# Side-chain replacements in a minibinder against a Cellulomonas N-acetyltransferase

The target is a GNAT superfamily N-acetyltransferase from Cellulomonas, or possibly one domain of it.

Target sequence: MTTAAVVVRDDDPRRPGLERDGLVVVSTSWGAHHVDHGPAHLDALIARADADVAELGPADADDLLALDAATCADFPTGPATSHEPLTPVTARAALTPPSRTFGARVDGRLVAVTVVDVDGTHAETAFTTTDRGYRGRGLGAAVKALAVRTLRAEGVGTLRTGGAGENAASLAVNRAVGYVVDETWLTYGRGA

The starting design is a 63-residue minibinder: MRRRRVYRRRYRVRIDGKIVIIDIDIYKDDDGKLPIIEITSDGDLDIPEPILQDALRAVRRLR

Predicted complex (target, then binder):
């Protein structure tokens, strides 16, 4: 049994044809770029988190795997939070250039990370995750702020991220870091 | 009909305790300007947002 969906930009002229074929919009996704307003507001987001926010390296691989396992577990998982589980190989890859990983520790425990892929002067967020017991504390904003702060200081001029249109909290966090939505994508599928 | 596949990737993900196979195909028309992403899954229509975002990143890399 196979379910099919079609994803197009919101300005795609083929949308009327999809709708004539009986497809409906079932979800939205956004993409965004970071606008540089200097480091001060990023530093404030980092300081507000009341956590040890730092770039991670290969020595942090076991902690990264543990955090990923805790946030990828069957409950609460749902499609909006699911991703490919990290393995020891992909965890080390996330901690090794050209991938960069920034994390937050509370009482020595790694509880939030953002993983960013860098290509020359361009960076794209691969994923961001926060331990469910530590959400709502500004940790996601803090790790994202450190990533942007660090990469811009190194000469990265284009930073992108994205998320589900239905996830208002994630969008608000990214806007607080300075991301501005510039793409909207529509997923068309069969209705129920 | 005026489209060609420029990208394909398969994911194996755990959703609600089950392994779901998701295939991403990206097509472009002959002008190369209007990407369309087709997703097929042996599960429900609720495609994980990280997988959708991965596809969007792939579109941006395909000039």
């Amino acid at each position: 049994m196979t379910t099919a969906a079609v994803v197009v930009r919101d300005d795609d002229p083929r949308r009327p044809g999809l709708e004539r074929d009986g497809l409906v919009v079932v979800s939205t996704s956004w993409g965004a770029h970071h606008v540089d307003h200097g480091p001060a507001h990023l530093d404030a987001l980092i300081a507000r988190a009341d956590a040890d926010v730092a770039e991670l390296g290969p020595a942090d691989a076991d902690d990264l795997l543990a955090l990923d396992a805790a946030t990828c577990a069957d409950f609460p998982t749902g499609p909006a939070t699911s991703h490919e589980p990290l393995t020891p190989v992909t965890a080390r890859a996330a901690l090794t250039p050209p991938s960069r990983t920034f994390g937050a520790r509370v009482d020595g425990r790694l509880v939030a990370v953002t993983v960013v892929d860098v290509d020359g002067t361009h960076a794209e967020t691969a994923f961001t995750t926060t331990d469910r017991g530590y959400r709502g504390r500004g940790l996601g904003a803090a790790v994202k702020a450190l990533a942007v702060r660090t990469l811009r200081a190194e000469g990265v001029g284009t930073l992108r991220t994205g998320g589900a249109g239905e996830n208002a909290a994630s969008l608000a966090v990214n806007r607080a870091v300075g991301y501005v939505v510039d793409e909207t994508w529509l997923t068309y599928g069969r209705g129920a | 009909m005026r489209r060609r596949r420029v990208y394909r990737r398969r994911y194996r993900v755990r959703i609600d305790g089950k392994i779901v196979i998701i295939d991403i195909d990206i097509y472009k028309d002959d002008d190369g300007k209007l990407p369309i992403i087709e997703i097929t899954s042996d599960g429900d229509l609720d495609i994980p947002e990280p997988i959708l975002q991965d596809a969007l990143r792939a579109v941006r890399r395909l000039r």

The site includes the target's N-terminal strand around Thr3 to Val8, nearby Arg14, a loop around Ser82 to Glu84, and a sheet surface bearing Glu124, Arg160, Glu183 and Trp185. The binder's third strand pairs with the N-terminal strand, and its helix lies against the sheet. All structures and binding effects here are computed predictions, not measurements.

## 1. R9W

Binder Arg9, in the first strand, has no steady target contact. With tryptophan there, predicted affinity falls, and the starting design remains the incumbent. The ring finds no partner either, while binder Pro48 loses contact with target Ser82. The local contacts do not explain the decline.

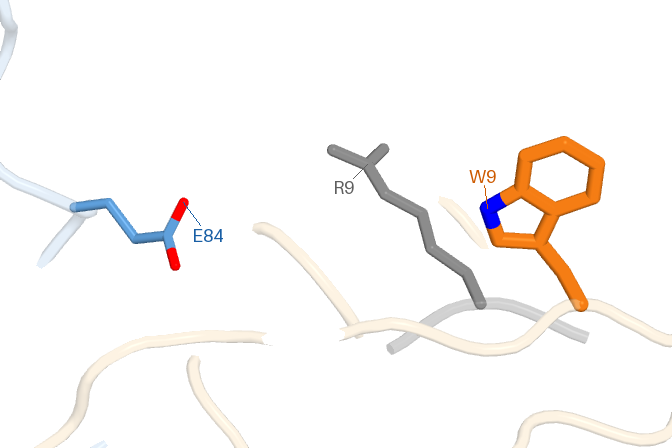
R9W near target Glu84, with the old side chain in gray, the new one in orange and the target in blue. Here and below, any dashes link polar atoms that lie close in one sampled model; only those that persist from model to model count as bonds in the text.

## 2. E38K

Binder Glu38, in the third strand, only grazes target Ala5 and Val6. Lysine is predicted to weaken binding sharply and is discarded. The mutant cannot be placed reliably on the target, so its contacts are unknown. Charge reversal may be poorly tolerated in this arginine-rich binder.

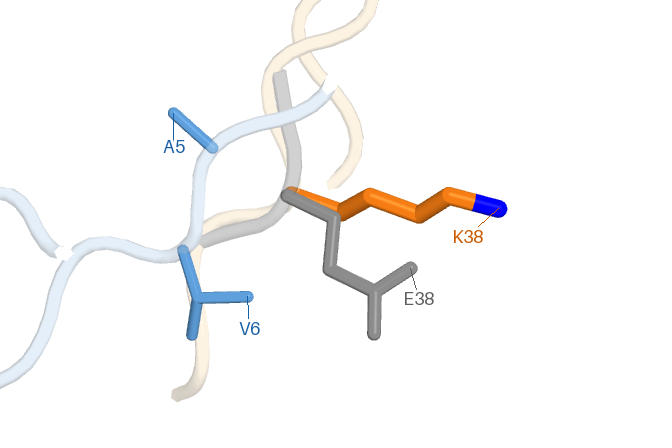
E38K overlaid on the incumbent's pose, with target Ala5 and Val6.

## 3. P48V

Binder Pro48, just before the helix, rests against target Ser82. The valine mutant underperforms badly in silico and is dropped. No dependable binding arrangement emerges; proline's restricted backbone may be needed to position the helix.

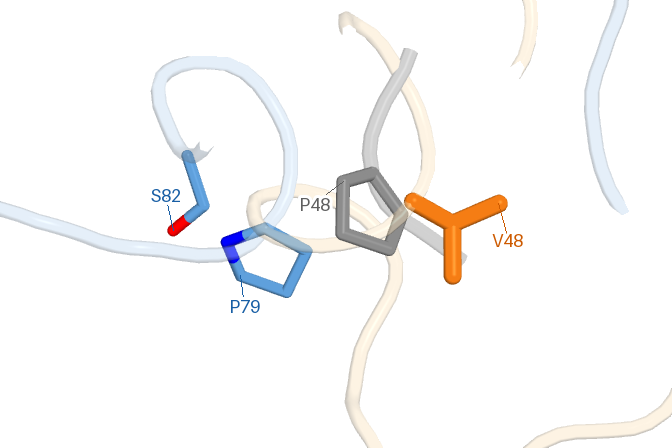
P48V overlaid on the incumbent's pose, with target Pro79 and Ser82.

## 4. E38R

Arginine replaces binder Glu38, which lightly brushes target Ala5 and Val6. Predicted affinity falls steeply, so glutamate stays. As with lysine, the binder's placement is uncertain, suggesting that the problem is lost negative charge or added positive charge.

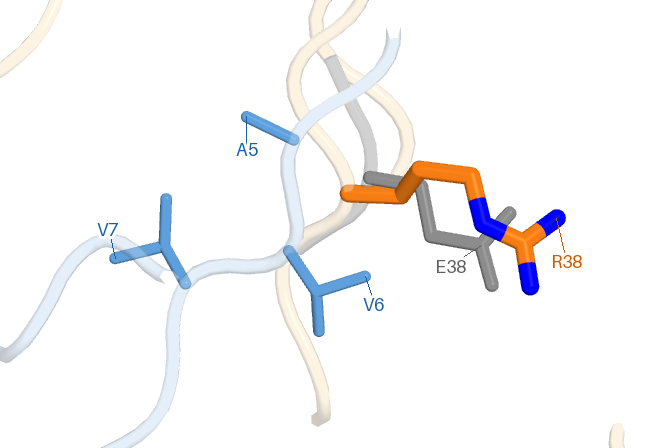
E38R superimposed on the incumbent's pose, with target Ala5, Val6 and Val7.

## 5. I37V

Binder Ile37, in the third strand, pairs its backbone with target Val7 and packs against Val7 and Trp185. The modelled interface deteriorates with valine, which is not kept. Val37 preserves the Val7 interactions but misses Trp185. That loss probably outweighs a new contact between binder Leu45 and target Ala5.

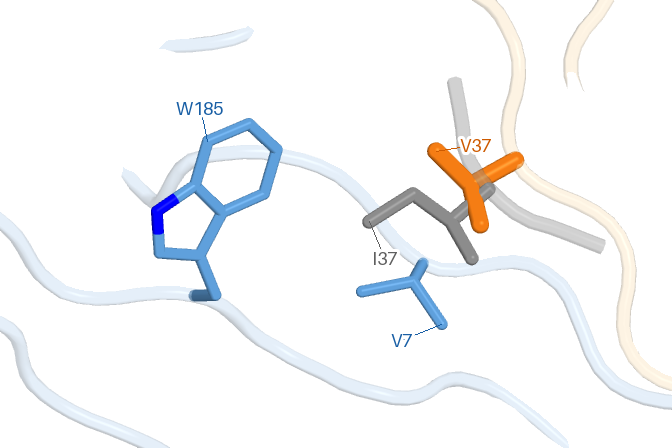
I37V with target Val7 and Trp185.

## 6. Y11F

Binder Tyr11, in the first strand, lies against target Glu84. Phenylalanine leaves predicted affinity about level, and the incumbent stands. The Glu84 contact lapses while binder Leu45 gains one with target Ala4, so the hydroxyl appears dispensable.

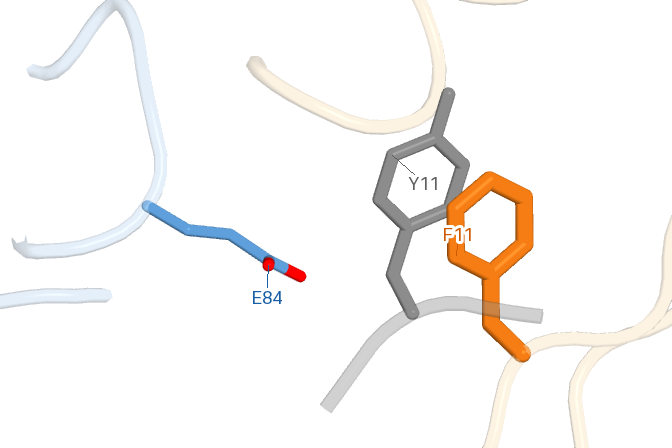
Y11F with target Glu84.

## 7. I37W

Tryptophan replaces binder Ile37 against target Val7 and Trp185. The modelled interface deteriorates severely, and isoleucine stays. Trp37 retains both contacts and the backbone bond, but binder Pro35 trades its hydrogen bond to target Arg14 for packing against Trp185. Binder Arg12 and Leu45 also reach target Glu84 and Gly189, respectively. The bulky ring may push the binder into a poorer fit despite these added contacts.

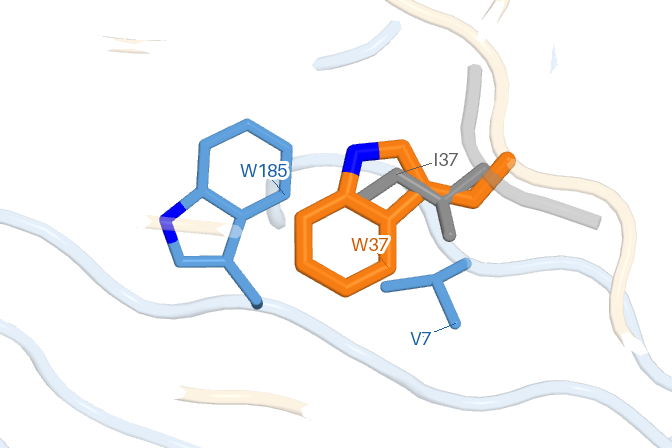
I37W with target Val7 and Trp185.

## 8. P50W

Binder Pro50, early in the helix, touches target Ser82 and His83. Tryptophan is predicted to strengthen binding, and this mutant becomes the incumbent. Trp50 keeps those contacts and extends to Glu84, so broader coverage of the loop is a likely reason. Elsewhere, binder Leu45 meets target Ala5, and binder Pro48 leaves target Ser82.

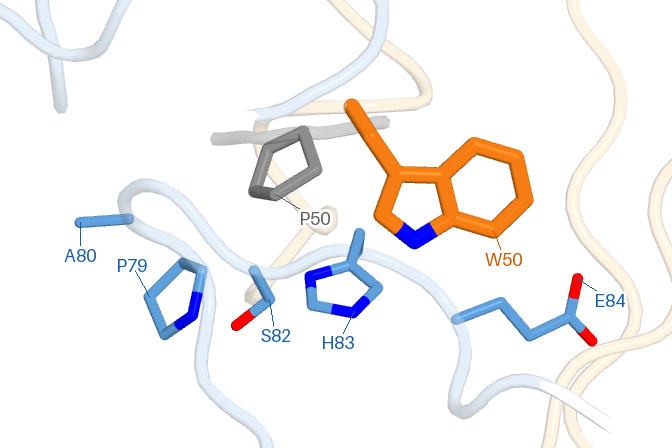
P50W with target Pro79, Ala80, Ser82, His83 and Glu84.

## 9. D29S

Binder Asp29, in the second strand, forms a salt bridge with target Arg14. The serine mutant roughly matches the incumbent in silico and is not adopted. Ser29 has no lasting target contact, suggesting that the bridge contributes little, perhaps because water competes for both charges.

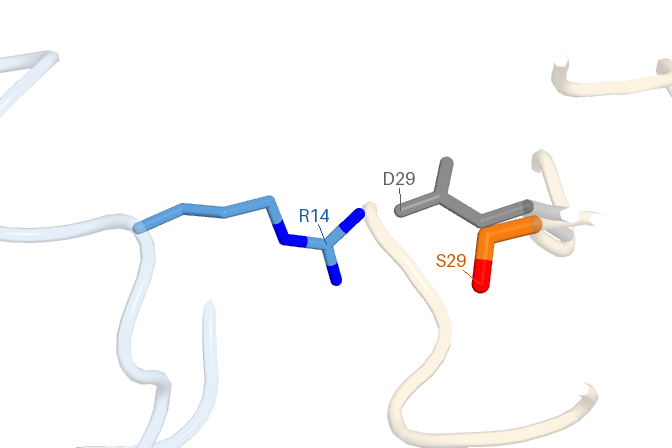
D29S with target Arg14.

## 10. L52R

Binder Leu52, in the helix, skims target Val7, Ser27, Ser29 and Thr187. Predicted affinity hardly moves with arginine, and leucine stays. Arg52 makes a hydrogen bond to Ser29, which may only offset the cost of partly burying a charge.

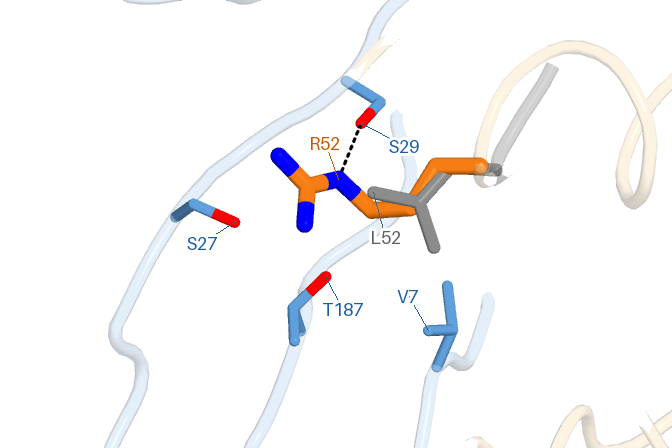
L52R with target Val7, Ser27, Ser29 and Thr187.

## 11. E38R

Arginine again replaces binder Glu38 at the fringe of target Ala5 and Val6, now in the design carrying Trp50. It is predicted to weaken binding greatly and is rejected. Once more there is no reliable placement, so the added loop contact apparently cannot compensate for charge reversal here.

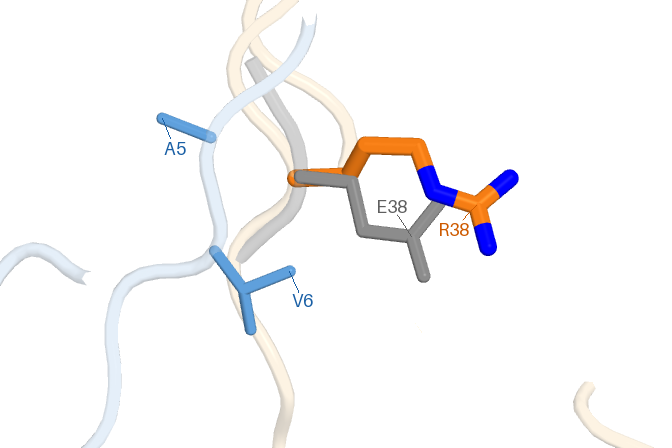
E38R overlaid on the incumbent's pose, with target Ala5 and Val6.

## 12. R9K

Lysine replaces binder Arg9, which still lacks a steady target partner. Predicted affinity is essentially unchanged, and arginine stays. Lys9 makes no persistent contact either. Given the tryptophan result, this position may prefer a flexible, positive side chain.

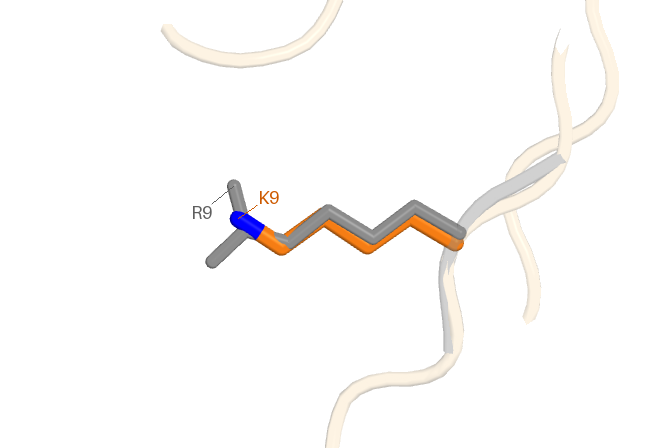
R9K, with no target residue close enough to draw.

## 13. D44N

Binder Asp44, in the loop after the third strand, has only a glancing contact with target Thr3. The asparagine mutant performs about as well in silico and is set aside. The contact remains marginal, so this negative charge seems unimportant.

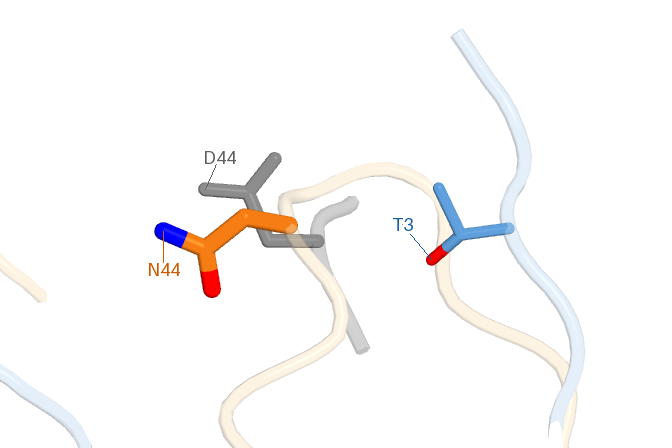
D44N with target Thr3.

## 14. R14F

The binder's own Arg14, in its first strand, just reaches target Thr77. Phenylalanine makes little difference to predicted binding, leaving the incumbent in place. The ring has no steady target contact, consistent with a peripheral position.

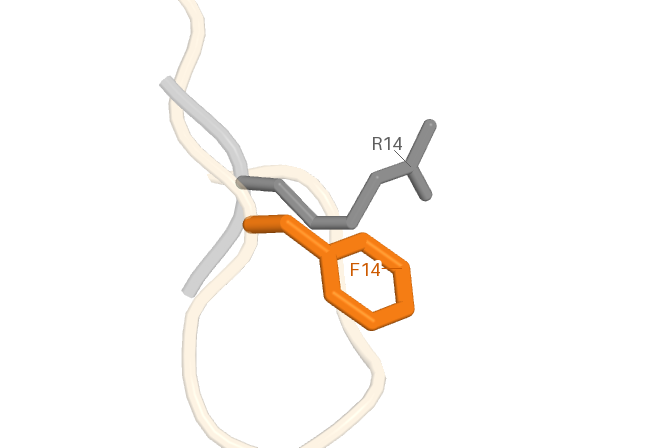
R14F, with no target residue near enough to show.

## 15. S41R

Binder Ser41, at the end of the third strand, shares a backbone hydrogen bond with target Thr3. Predicted affinity holds about steady with arginine, which is not carried forward. The bond persists, and binder Gly43 gains one to the backbone of target Met1. The arginine side chain finds no partner, which may explain the lack of benefit.

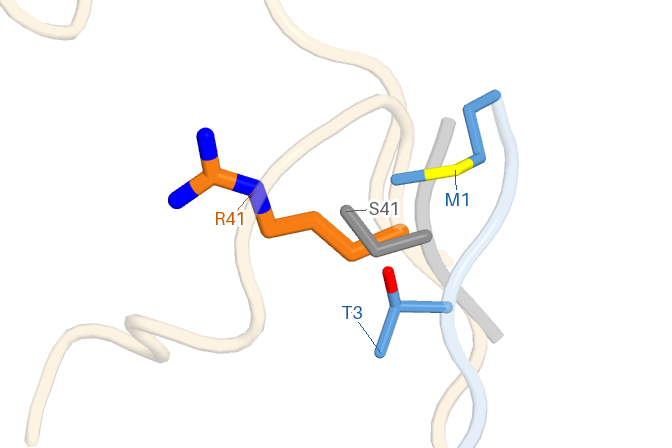
S41R with target Met1 and Thr3.

## 16. S41I

Isoleucine replaces binder Ser41, whose backbone pairs with target Thr3. The modelled interface improves, making P50W/S41I the incumbent. Ile41 pairs instead with target Thr2 and packs against Ala4, which also gains a backbone bond to binder Ile39.

Binder Pro35 takes over from Ile37 against target Trp185, and binder Met1 meets target Arg14. Binder Ile39 and Gly43 lose their respective contacts with target Val7 and Thr3. Unlike serine or arginine, isoleucine is β-branched and hydrophobic, so it may favor the strand conformation and support this adjusted pairing.

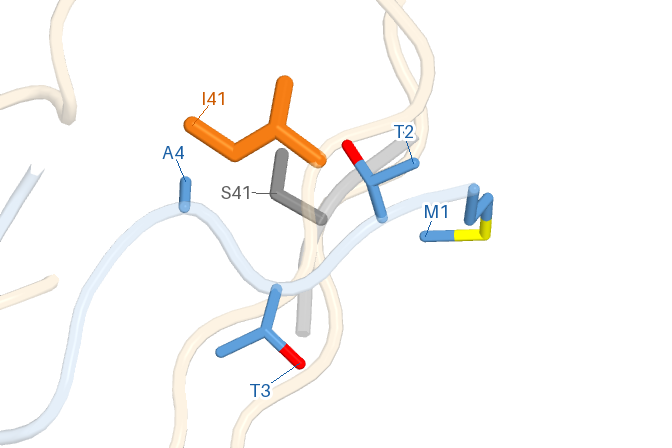
S41I with target Met1, Thr2, Thr3 and Ala4.

## 17. L34W

Binder Leu34, in the loop before the third strand, touches target Pro13 and hydrogen-bonds through its backbone to target Arg14. The tryptophan mutant about ties with the incumbent in silico and is not kept. Trp34 preserves these interactions, packs against target Arg9 and Asp12, and hydrogen-bonds to Asp11. Extra contact with this polar patch may barely repay the cost of displacing water.

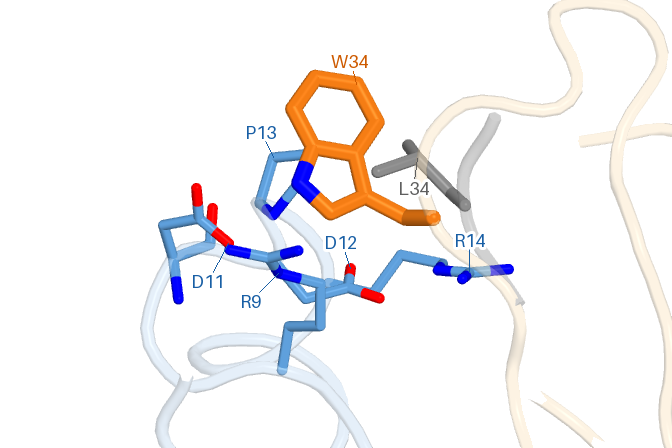
L34W with target Arg9, Asp11, Asp12, Pro13 and Arg14.

## 18. I36L

Binder Ile36, in the third strand, sits against target Val6, Val8 and Arg14. Leucine has no clear effect on predicted affinity, so the incumbent stands. The same packing remains, suggesting that either aliphatic shape fits. Elsewhere, binder Arg60 gains packing with target Glu183, while binder Arg63 loses its Glu183 salt bridge and its proximity to the like charges of target Arg9 and Arg160.

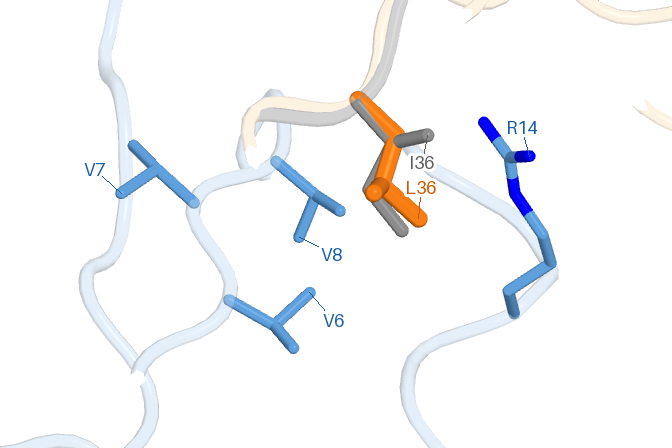
I36L with target Val6, Val7, Val8 and Arg14.

## What the target wants from a binder

The best design is P50W/S41I, which far outperforms the start in silico and has a confidently predicted interface.

Final sequence: MRRRRVYRRRYRVRIDGKIVIIDIDIYKDDDGKLPIIEITIDGDLDIPEWILQDALRAVRRLR

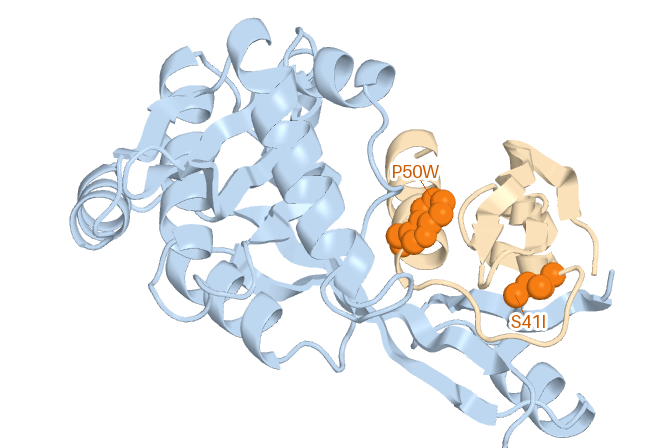
The final complex, with the target pale blue, the binder pale orange and the replaced side chains Ile41 and Trp50 as orange spheres.

The predictions favor a binder strand that pairs with the target's N-terminal strand and carries aliphatic side chains. Binder position 41 benefits from isoleucine against target Ala4, and position 36 accepts isoleucine or leucine. Position 37, tested only before S41I, prefers isoleucine to either smaller valine or larger tryptophan.

On the helix, they favor a broad aromatic side chain at binder position 50, covering target Ser82 to Glu84. In the final model, binder Leu56 and Val59 also pack against target Trp185, and binder Arg60 forms salt bridges with target Glu124 and Glu183, although no mutant tests these positions.

The predictions argue for keeping binder Glu38 and Pro48, along with a positive residue at position 9, where arginine ends up bridging to target Glu84. The replacements most clearly to avoid are lysine or arginine at binder position 38, tryptophan at 37 and valine at 48. Added contacts alone, as at positions 34 and 52, do not ensure higher predicted affinity.